Fitting an antibody Fv to a mixed aromatic and charged site on a DUF6429 protein

The chemical problem at this site was to cover aromatic rings while also accommodating the charged side chains around them. On this DUF6429 domain-containing protein from Effusibacillus, a tryptophan and a phenylalanine lay among glutamates, a lysine, an arginine and several hydroxyl groups. Burying rings is generally favorable, but burying a polar group without giving it a partner has a cost.

Target sequence: MKDEDVHLKQHIKELTLLLLYLNSWMEKEWGFEYRRSWKGYDFGALNELAEEGVITDSRRSKSVGITEAGEKKAKELMKKYLME

Starting Fv: VH: QVQLVESGGGVVQPGRSLRLSCAASGFTSRETTMHWVRQAPGKGLEWVAVISISGNSISYIESVKGRFTISRDNSKNTLYLQMNSLRVEDTAVYYCALAEMYNNQITVNWGQGTLVTVSS VL: DVVMTQSPLSLAVTLGQPASISCRSTQSLLDGDGDYNFNWFQQRPGQSPRRLIYKASIRDSGVPDRFSGSESGTDFTLKISRVEAEDVGLYYCMQVYHDPPTFGQGTKVEIK

Predicted complex (target, then binder):
Amino acid sequence: MKDEDVHLKQHIKELTLLLLYLNSWMEKEWGFEYRRSWKGYDFGALNELAEEGVITDSRRSKSVGITEAGEKKAKELMKKYLME
Amino acid sequence: QVQLVESGGGVVQPGRSLRLSCAASGFTSRETTMHWVRQAPGKGLEWVAVISISGNSISYIESVKGRFTISRDNSKNTLYLQMNSLRVEDTAVYYCALAEMYNNQITVNWGQGTLVTVSS
Amino acid sequence: DVVMTQSPLSLAVTLGQPASISCRSTQSLLDGDGDYNFNWFQQRPGQSPRRLIYKASIRDSGVPDRFSGSESGTDFTLKISRVEAEDVGLYYCMQVYHDPPTFGQGTKVEIK
């Protein structure tokens, strides 16, 4: 994979996490409070994010969970992509 | 195999205090909530309180607010309920329940209960 | 608080016959994923509660297939297709979506 393709894939993955976070909602069940977001992005990017531990994914669910690490990372990405 | 063992129940007079404990073992999830649920003799189940793994999210039913304090010690995997200013209507079997989150699924296990009797 | 109302409160059933228990919630229990955060519990005489059904219709691990749950809006139903002797006890519905979590009043199932 060429260097340009690697950088583009990294940006796509980062922007995917950021969009998941920005479109997320909170759920509560049995005293758990957790953040969820609809699937609707490239499955390759979602799989990589799950492998990195920033989201959780289940094939039975229409949504992914955003982990504590994923929230932290998404807040960093807000500074990278949305600060002016 | 998840096991929950409650202790600390007994007979006390109104206005006195008791501290319940629940020792948990055999669970593998790093994300749990712990609950107290009580059942007055011959009556139905009543949820009482919950505490998150961090201890930062705590909730109670209204009738026990200001009198009961839920806490947990994660190094001992033990849940506590400090019950102050006990009333006759607090008489119940108190159950400990553990909710575990794993892969977006929640499992729930219950202890055997400990009896608290508040009477003169 | 969300009120969970069970019917009937007592049920006497002949062995091998079906039983049906209803529960109604005063508020929606449907979450953002489209799942119902609603449970059925069984409490056999002298025992602690055991979850039978979660998400309104999914049997918990080790629960016999004669137990089934269904929903319509805020109305929920537990069915036992053929009652066995070990099914005697109390049955509770419970919502776990709204604070505080709340139980129904309980339904006592007996063999007649």
């Amino acid at each position: 994979m060429k260097d340009e393709d690697v950088h583009l894939k990294q940006h796509i993955k980062e922007l995917t996490l950021l969009l998941l976070y920005l479109n997320s909602w909170m759920e509560k069940e049995w005293g758990f409070e957790y953040r969820r977001s609809w699937k609707g992005y490239d499955f390759g990017a979602l799989n990589e994010l799950a492998e990195e531990g920033v989201i959780t994914d289940s094939r039975r669910s229409k949504s992914v969970g955003i982990t504590e690490a994923g929230e932290k990372k998404a807040k960093e990405l807000m500074k990278k992509y949305l600060m002016e | 195999q998840v096991q929950l063992v409650e202790s600390g129940g007994g007979v006390v007079q109104p206005g006195r205090s008791l501290r319940l404990s629940c020792a948990a073992s055999g669970f593998t999830s790093r994300e749990t909530t712990m609950h107290w649920v009580r059942q007055a003799p011959g009556k139905g189940l009543e949820w009482v309180a919950v505490i998150s793994i961090s201890g930062n999210s705590i909730s109670y039913i209204e009738s026990v607010k200001g009198r009961f304090t839920i806490s947990r010690d994660n190094s001992k995997n033990t849940l506590y309920l400090q019950m102050n200013s006990l009333r006759v209507e607090d008489t119940a079997v108190y159950y400990c329940a553990l909710a575990e989150m794993y892969n977006n699924q929640i499992t729930v296990n219950w202890g055997q209960g400990t009896l608290v009797t508040v009477s003169s | 608080d969300v009120v969970m109302t069970q019917s009937p409160l007592s049920l006497a059933v002949t062995l091998g016959q079906p039983a049906s228990i209803s529960c109604r919630s005063t508020q929606s229990l449907l979450d953002g994923d489209g799942d119902y955060n609603f449970n059925w519990f069984q409490q056999r005489p002298g025992q602690s509660p055991r979850r039978l059904i979660y998400k309104a219709s999914i049997r918990d691990s080790g629960v016999p297939d004669r137990f089934s749950g269904s929903e319509s809006g805020t109305d929920f139903t537990l069915k036992i297709s053929r009652v066995e002797a070990e099914d005697v006890g109390l049955y509770y519905c419970m919502q776990v979506y709204h604070d505080p979590p709340t139980f129904g009043q309980g339904t006592k199932v007996e063999i007649k």

All structures and binding verdicts here were computed, with outcomes judged from the predicted interfaces and nothing measured. Numbering is sequential along each chain, with no antibody scheme applied. Binder residues are marked VH or VL, and each candidate was made from and compared with the template, meaning the best design up to that point.

The first candidate combined VH glutamate 31 to glutamine, VH valine 108 to leucine and VL asparagine 39 to phenylalanine. VH Glu31 had rested against the target's Phe32 and VH Val108 against its Trp30, which VL Asn39 only grazed. The modelled interface deteriorated badly. No reliable placement emerged, so there were no new contacts to read, though enlarging two neighbors of Trp30 may have crowded the ring.

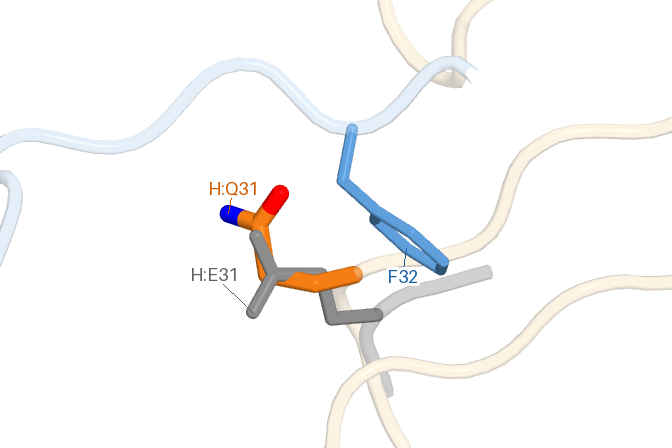
VH glutamate 31 to glutamine near target Phe32, laid onto the template's pose, with the old side chain gray, the new one orange and target residues blue. Here and below, any dashes link polar atoms that lie close in one sampled model; the text goes by what most predictions agree on, which may be fewer bonds.

Next came VH glutamate 31 to asparagine alone, at the CDR-H1 position beside target Phe32. Predicted binding was essentially unchanged, and the template stayed. Asparagine kept the ring contact, while VL Asp33 picked up a hydrogen bond to target Ser61. The negative charge at VH 31 was apparently dispensable.

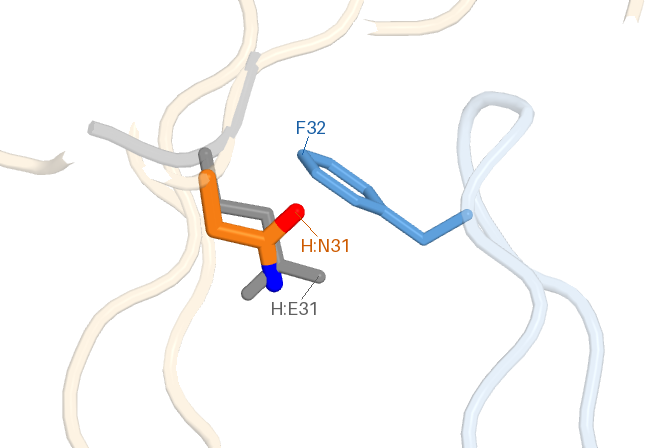
VH glutamate 31 to asparagine, with target Phe32.

The third candidate paired VL aspartate 33 to asparagine with VL tyrosine 97 to arginine. The aspartate had a salt bridge to target Arg36 and a hydrogen bond to Ser63, while the tyrosine hardly reached Glu27 and Lys28. The modelled interface improved, making this the template. VL Asn33 gave up the salt bridge but hydrogen bonded to Ser61 and Ser63, including the latter's backbone, and VL Arg97 paired with Glu27. Elsewhere, VL Lys55 lost its salt bridge to Glu29. Both mutations made the binder less negative near an acidic stretch, which may have helped, but neither was tested alone.

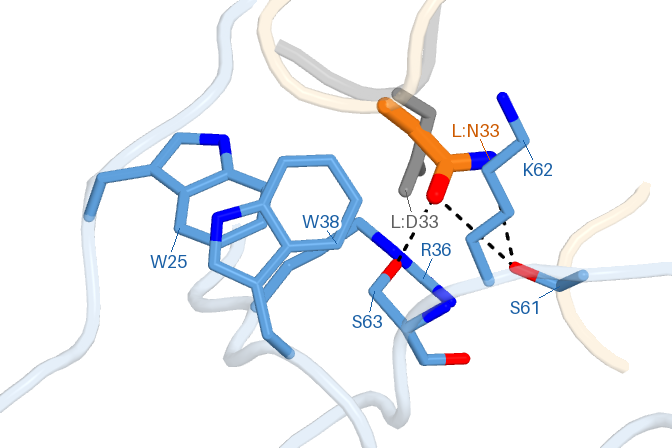
VL aspartate 33 to asparagine, with target Arg36, Ser61 and Ser63.

Three conservative mutations followed in VL: aspartate 31 to asparagine, asparagine 33 to aspartate and aspartate 99 to glutamate. The old residues had, respectively, sat against the like-charged target Glu27, bonded to the serines and paired with Lys28. Predicted binding held about level. VL Asn31 removed one repulsion, but VL Asp33 introduced another with the same glutamate while regaining Arg36, and VL Glu99 kept the Lys28 pairing. These effects plausibly cancelled, and the template was retained.

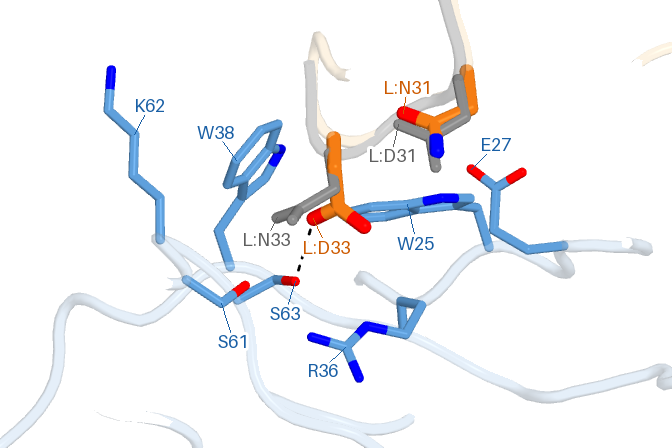
VL asparagine 33 to aspartate and VL aspartate 31 to asparagine, with target Glu27, Arg36, Ser61 and Ser63.

VL asparagine 39 to serine was then tried with VL valine 96 to leucine. The asparagine had been at the fringe of target Trp30, and the valine lay against both Glu29 and Trp30. This left predicted binding much as it was, with no change of template. Serine made no lasting contact, and leucine kept Trp30 but not Glu29. VH Ala99 reached Trp30 as VL Asn37 left Glu29, suggesting an even trade.

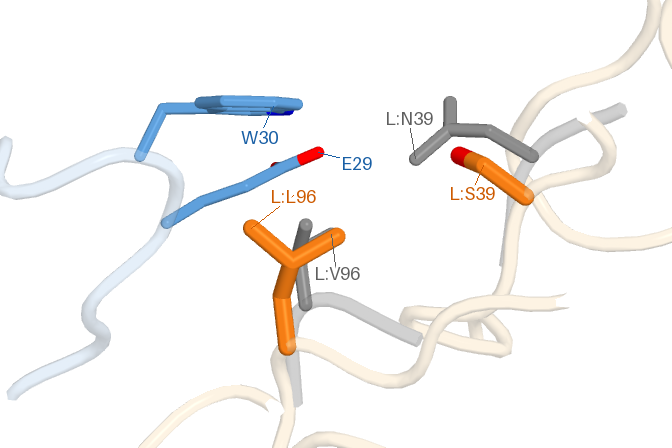
VL valine 96 to leucine and VL asparagine 39 to serine, with target Glu29 and Trp30.

Another candidate carried VL glycine 32 to lysine, VL asparagine 39 to phenylalanine and VL aspartate 99 to tryptophan. The glycine's backbone had hydrogen bonded to target Glu27, the asparagine skimmed Trp30 and the aspartate paired with Lys28. Predicted binding was sharply reduced, and the Fv could not be placed with confidence. Possible causes included losing the glycine's backbone freedom, losing the salt bridge and, again, bulk at VL 39.

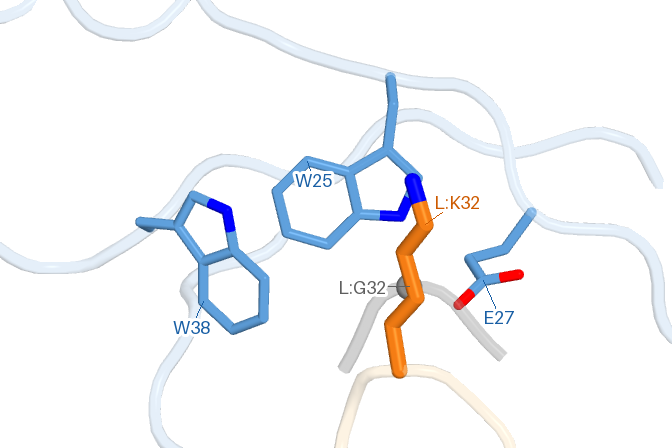
VL glycine 32 to lysine, with target Trp25, Glu27 and Trp38.

VH glutamate 31 to phenylalanine and VH valine 108 to phenylalanine altered residues touching target Phe32 and Trp30, respectively. The modelled interface deteriorated. The new ring at VH 31 made only glancing contact with its neighbor, and the one at VH 108 simply kept Trp30. Aromatic pairs need suitable geometry, which these positions may not have offered.

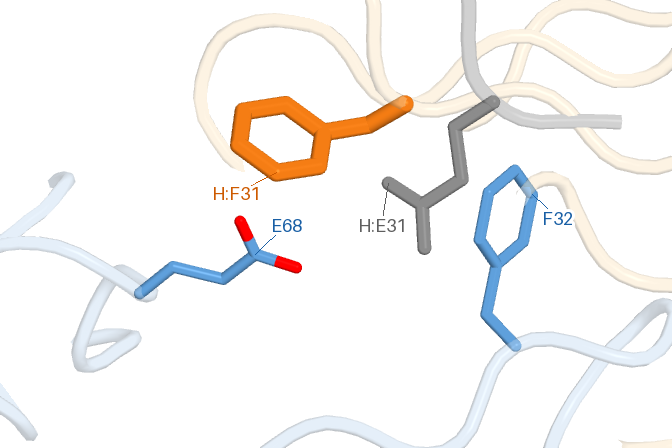
VH glutamate 31 to phenylalanine, with target Phe32 and Glu68.

The eighth candidate changed only VL valine 96 to histidine, at the CDR-L3 position against target Glu29 and Trp30. Predicted binding was reduced. Histidine touched both residues without gaining a hydrogen bond, while VL Asn37 lost Glu29 and VH Glu31 lost Phe32. The rigid imidazole probably fitted this spot less easily than an aliphatic side chain.

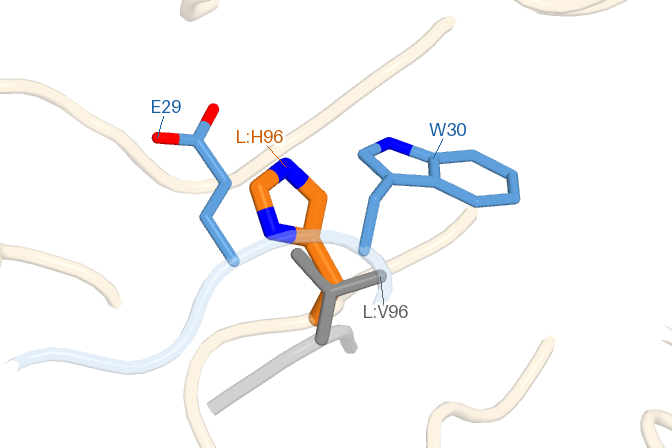
VL valine 96 to histidine, with target Glu29 and Trp30.

VH threonine 33 to isoleucine replaced a CDR-H1 residue that hydrogen bonded to the backbone of target Trp30 and nestled against Gly31 and Phe32. Here the modelled interface deteriorated. Isoleucine preserved the contacts with Gly31 and Phe32 but not the hydrogen bond, and VH Glu31 slipped off Phe32. Since both side chains are beta-branched, the missing hydroxyl was the likeliest cause.

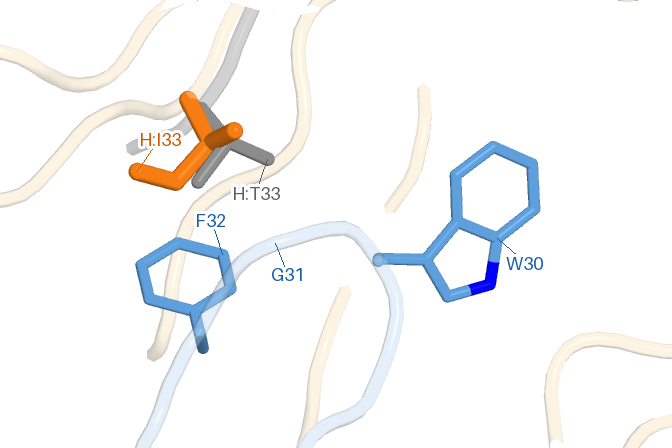
VH threonine 33 to isoleucine, with target Trp30, Gly31 and Phe32.

VH threonine 33 to glycine came next, together with VL valine 96 to leucine and VL arginine 97 to tyrosine. These positions had supplied the bond to the target's Trp30 backbone, contact with Glu29 and Trp30, and the Glu27 salt bridge. Predicted binding was greatly reduced, with no dependable model of the complex. Leucine had been tolerated earlier, so suspicion fell mainly on the loss of the threonine and arginine.

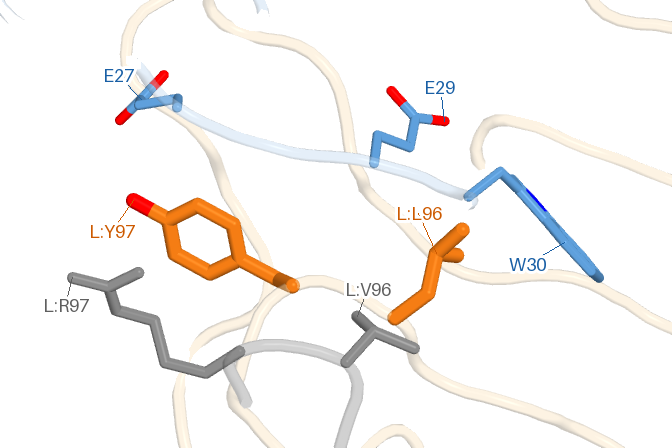
VL valine 96 to leucine and VL arginine 97 to tyrosine, with target Glu27, Glu29 and Trp30.

The eleventh candidate was VL valine 96 to threonine, again at the position touching target Glu29 and Trp30. Predicted binding was improved, and this became the template. Threonine kept both contacts and added a hydrogen bond to Glu29. It has nearly valine's shape, so it likely supplied a polar partner without disturbing the fit, something neither leucine nor histidine had done.

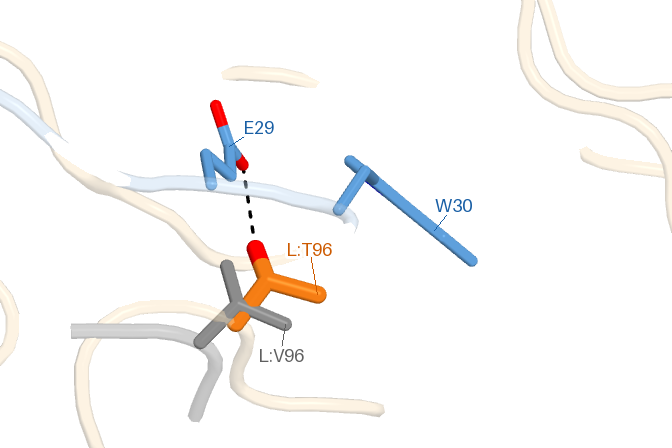
VL valine 96 to threonine, with target Glu29 and Trp30.

VL asparagine 33 to valine was combined with VL methionine 94 to isoleucine. The asparagine had bonded to target Ser61 and Ser63, and the methionine lay against Trp30. A large deterioration of the modelled interface followed. Valine touched Trp25 and Trp38 instead of the serines, while isoleucine still met Trp30. The new nonpolar contacts probably did not repay the lost hydrogen bonds, although branching at VL 94 could also have hurt.

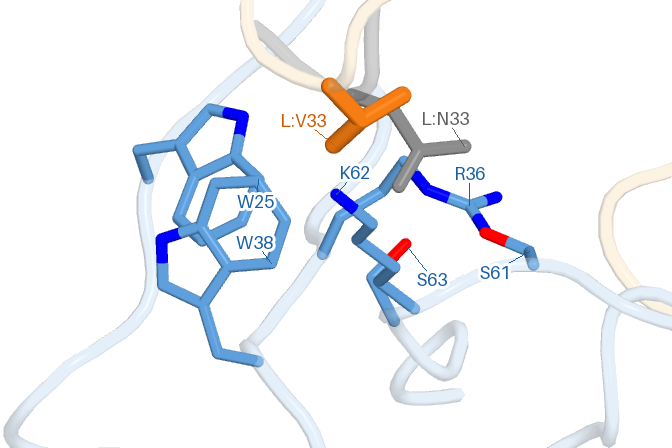
VL asparagine 33 to valine, with target Trp25, Trp38, Ser61 and Ser63.

In VH, threonine 33 to leucine, alanine 99 to tryptophan and glutamate 100 to isoleucine were made together. The threonine had bonded to the target's Trp30 backbone, the alanine abutted Phe32 and the glutamate just brushed it. Predicted binding was heavily reduced. The Fv shifted, with leucine and tryptophan both reaching Trp30 and isoleucine making no steady contact. VH His35 lost its bond to the Trp30 backbone, and VH Met101 left Phe32 and Tyr34. The added bulk seemingly displaced the binder, and new contacts with target Thr67 and Glu68 did not compensate.

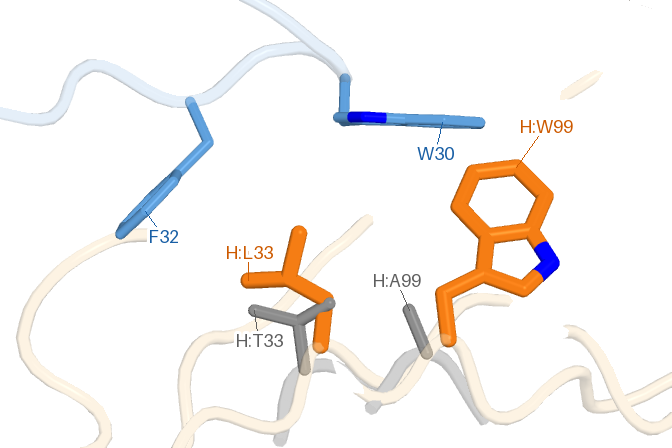
VH threonine 33 to leucine and VH alanine 99 to tryptophan, with target Trp30 and Phe32 and the old binder laid onto the new pose.

The next candidate joined VH valine 50 to glycine with VL aspartate 31 to leucine. The valine had lightly touched target Trp30 and Gly31, and the aspartate sat against Glu27. The modelled interface deteriorated severely. Glycine made no stable contact, and leucine stayed beside Glu27. VL Phe41 lost Trp30, VL Asn33 lost Ser61 and VH Asn104 lost Thr56. These scattered losses hinted that one or both old residues had supported the surrounding structure.

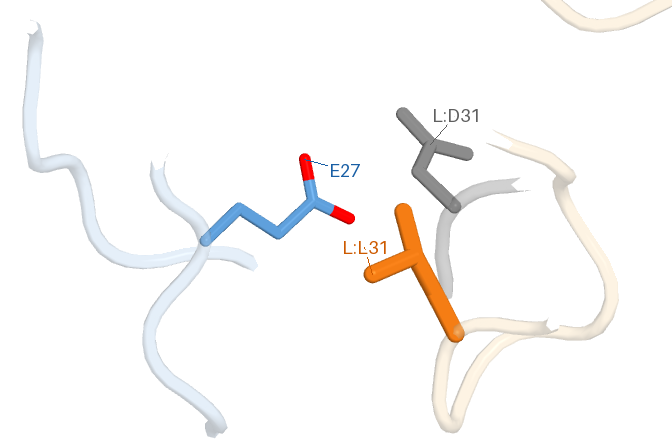
VL aspartate 31 to leucine, with target Glu27.

Three VH mutations made up the fifteenth candidate: glutamate 31 to asparagine, asparagine 104 to aspartate and valine 108 to isoleucine. In the template, these residues touched target Phe32, hydrogen bonded to Thr56 and touched Trp30, respectively. The modelled interface improved, and the candidate took over as template. All those contacts survived, and VH Asp104 added a salt bridge to Arg36, which VL 33 had earlier relinquished. That pairing was an appealing explanation, as the VH 31 mutation had been neutral alone, but it could not be separated from the isoleucine's contribution.

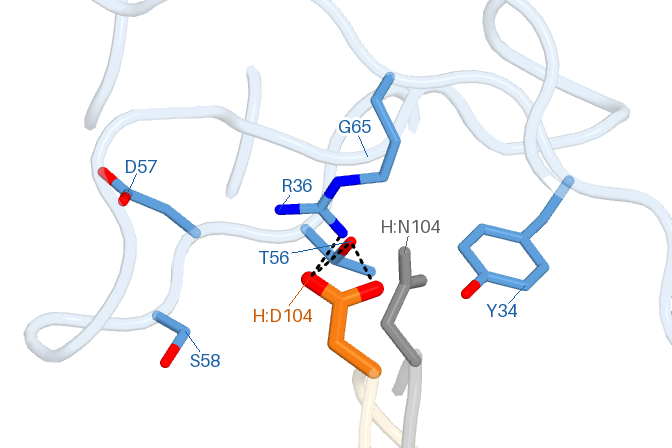
VH asparagine 104 to aspartate, with target Arg36 and Thr56.

VH threonine 32 to alanine and VH glutamate 100 to valine, both at the margin of target Phe32, were tested with VL aspartate 31 to arginine, beside Glu27. Predicted binding was reduced by a wide margin. The VH positions remained peripheral. Arginine did form a salt bridge with Glu27, but VL Gly32 lost its backbone bond to that residue and VL Asn33 lost both serines. The long side chain may have unsettled CDR-L1 at a cost greater than the charge pairing was worth.

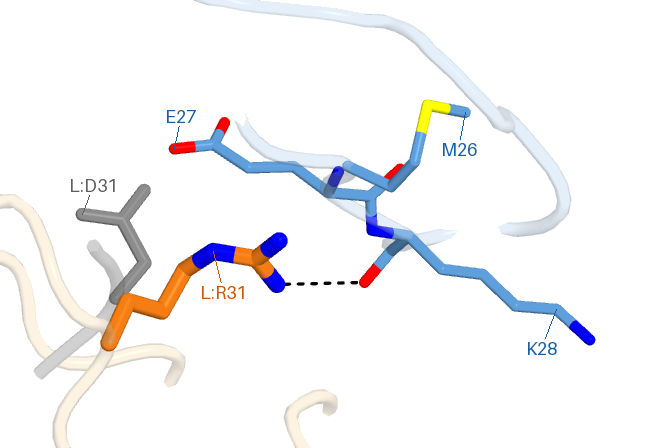
VL aspartate 31 to arginine, with target Met26, Glu27 and Lys28.

Then came VH histidine 35 to tyrosine, VH isoleucine 108 to proline and VL asparagine 39 to leucine. All three old residues bordered target Trp30, the asparagine only faintly, and the histidine also bonded to its backbone. The modelled interface deteriorated drastically, leaving no trustworthy pose. Any of the three could have spoiled the tryptophan's pocket, through crowding, a lost hydrogen bond or proline's backbone constraint.

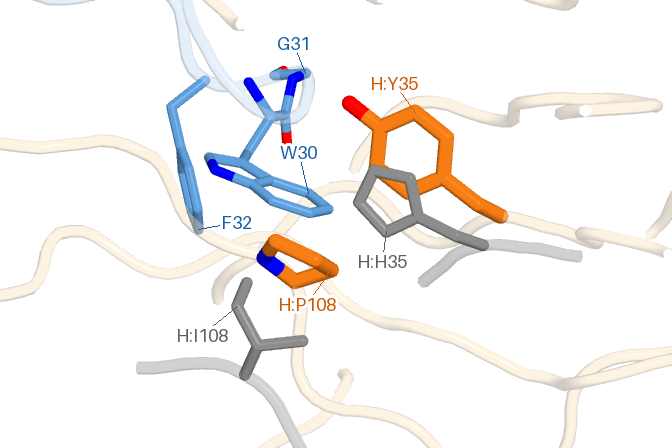
VH histidine 35 to tyrosine and VH isoleucine 108 to proline, laid onto the template's pose, with target Trp30, Gly31 and Phe32.

VH threonine 32 to histidine was paired with VH isoleucine 106 to lysine. The threonine had skirted target Phe32, while the isoleucine lay against Trp30 and Phe32. Predicted binding was effectively unchanged, so the template stood. Histidine stayed marginal. Lysine kept Phe32, formed a salt bridge with Glu29 and hydrogen bonded to Tyr34, but gave up Trp30, so polar gains perhaps just balanced the lost ring contact.

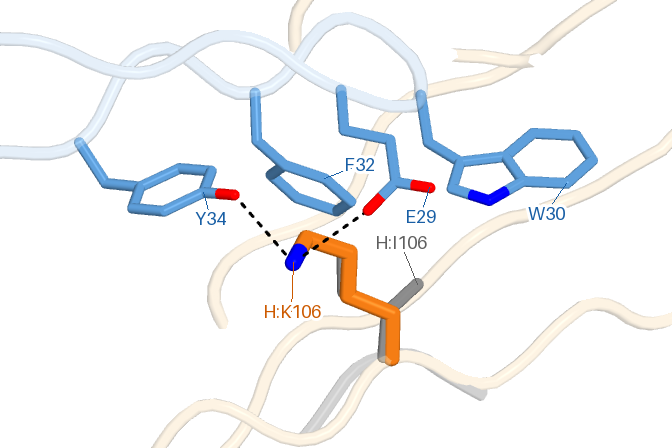
VH isoleucine 106 to lysine, with target Glu29, Trp30, Phe32 and Tyr34.

The best design overall was therefore the fifteenth candidate, carrying VH Asn31, Asp104 and Ile108 and VL Asn33, Thr96 and Arg97. Its predicted binding was greatly improved over the start, although the modelled interface was only moderately confident.

Final Fv: VH: QVQLVESGGGVVQPGRSLRLSCAASGFTSRNTTMHWVRQAPGKGLEWVAVISISGNSISYIESVKGRFTISRDNSKNTLYLQMNSLRVEDTAVYYCALAEMYNDQITINWGQGTLVTVSS VL: DVVMTQSPLSLAVTLGQPASISCRSTQSLLDGNGDYNFNWFQQRPGQSPRRLIYKASIRDSGVPDRFSGSESGTDFTLKISRVEAEDVGLYYCMQTRHDPPTFGQGTKVEIK

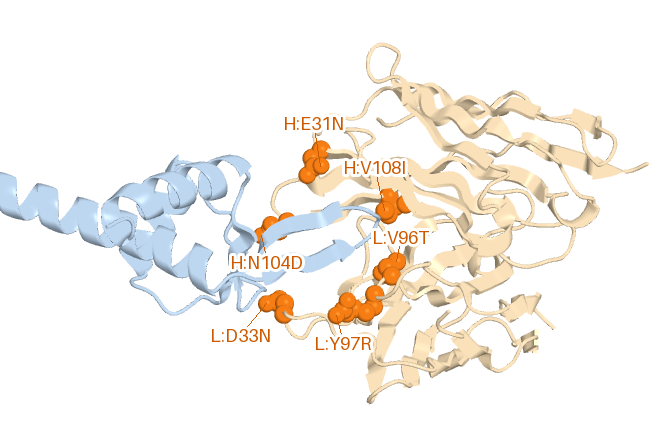
The whole final complex, with the target pale blue, the binder pale orange and side chains that differ from the start as orange spheres.

For this target, the predictions favored a close-fitting pocket around Trp30, lined by VH His35, Ile106 and Ile108 and VL Phe41, Met94 and Thr96, with VH Thr33 and His35 hydrogen bonding to its backbone. Target Phe32 was covered by VH Asn31, Thr33, Ala99, Met101 and Ile106. Around those rings they favored compact polar partners: threonine at VL 96 for Glu29, asparagine at VL 33 for Ser61 and Ser63, aspartate at VH 104 for Arg36 and Thr56, and an acid at VL 99 for Lys28. VL Arg97 came with an improvement, but its Glu27 salt bridge was not evident in the final model.

The predictions disfavored removing the VH 33 hydroxyl and putting histidine at VL 96. With less certainty, because the mutations came in groups, they also disfavored large hydrophobic residues at VL 39, aromatic rings at VH 99 or 108, and long or nonpolar replacements at VL 31 to 33. Added polar contacts looked most useful when the existing fit around the target's rings and the CDR-L1 hydrogen bonds stayed intact.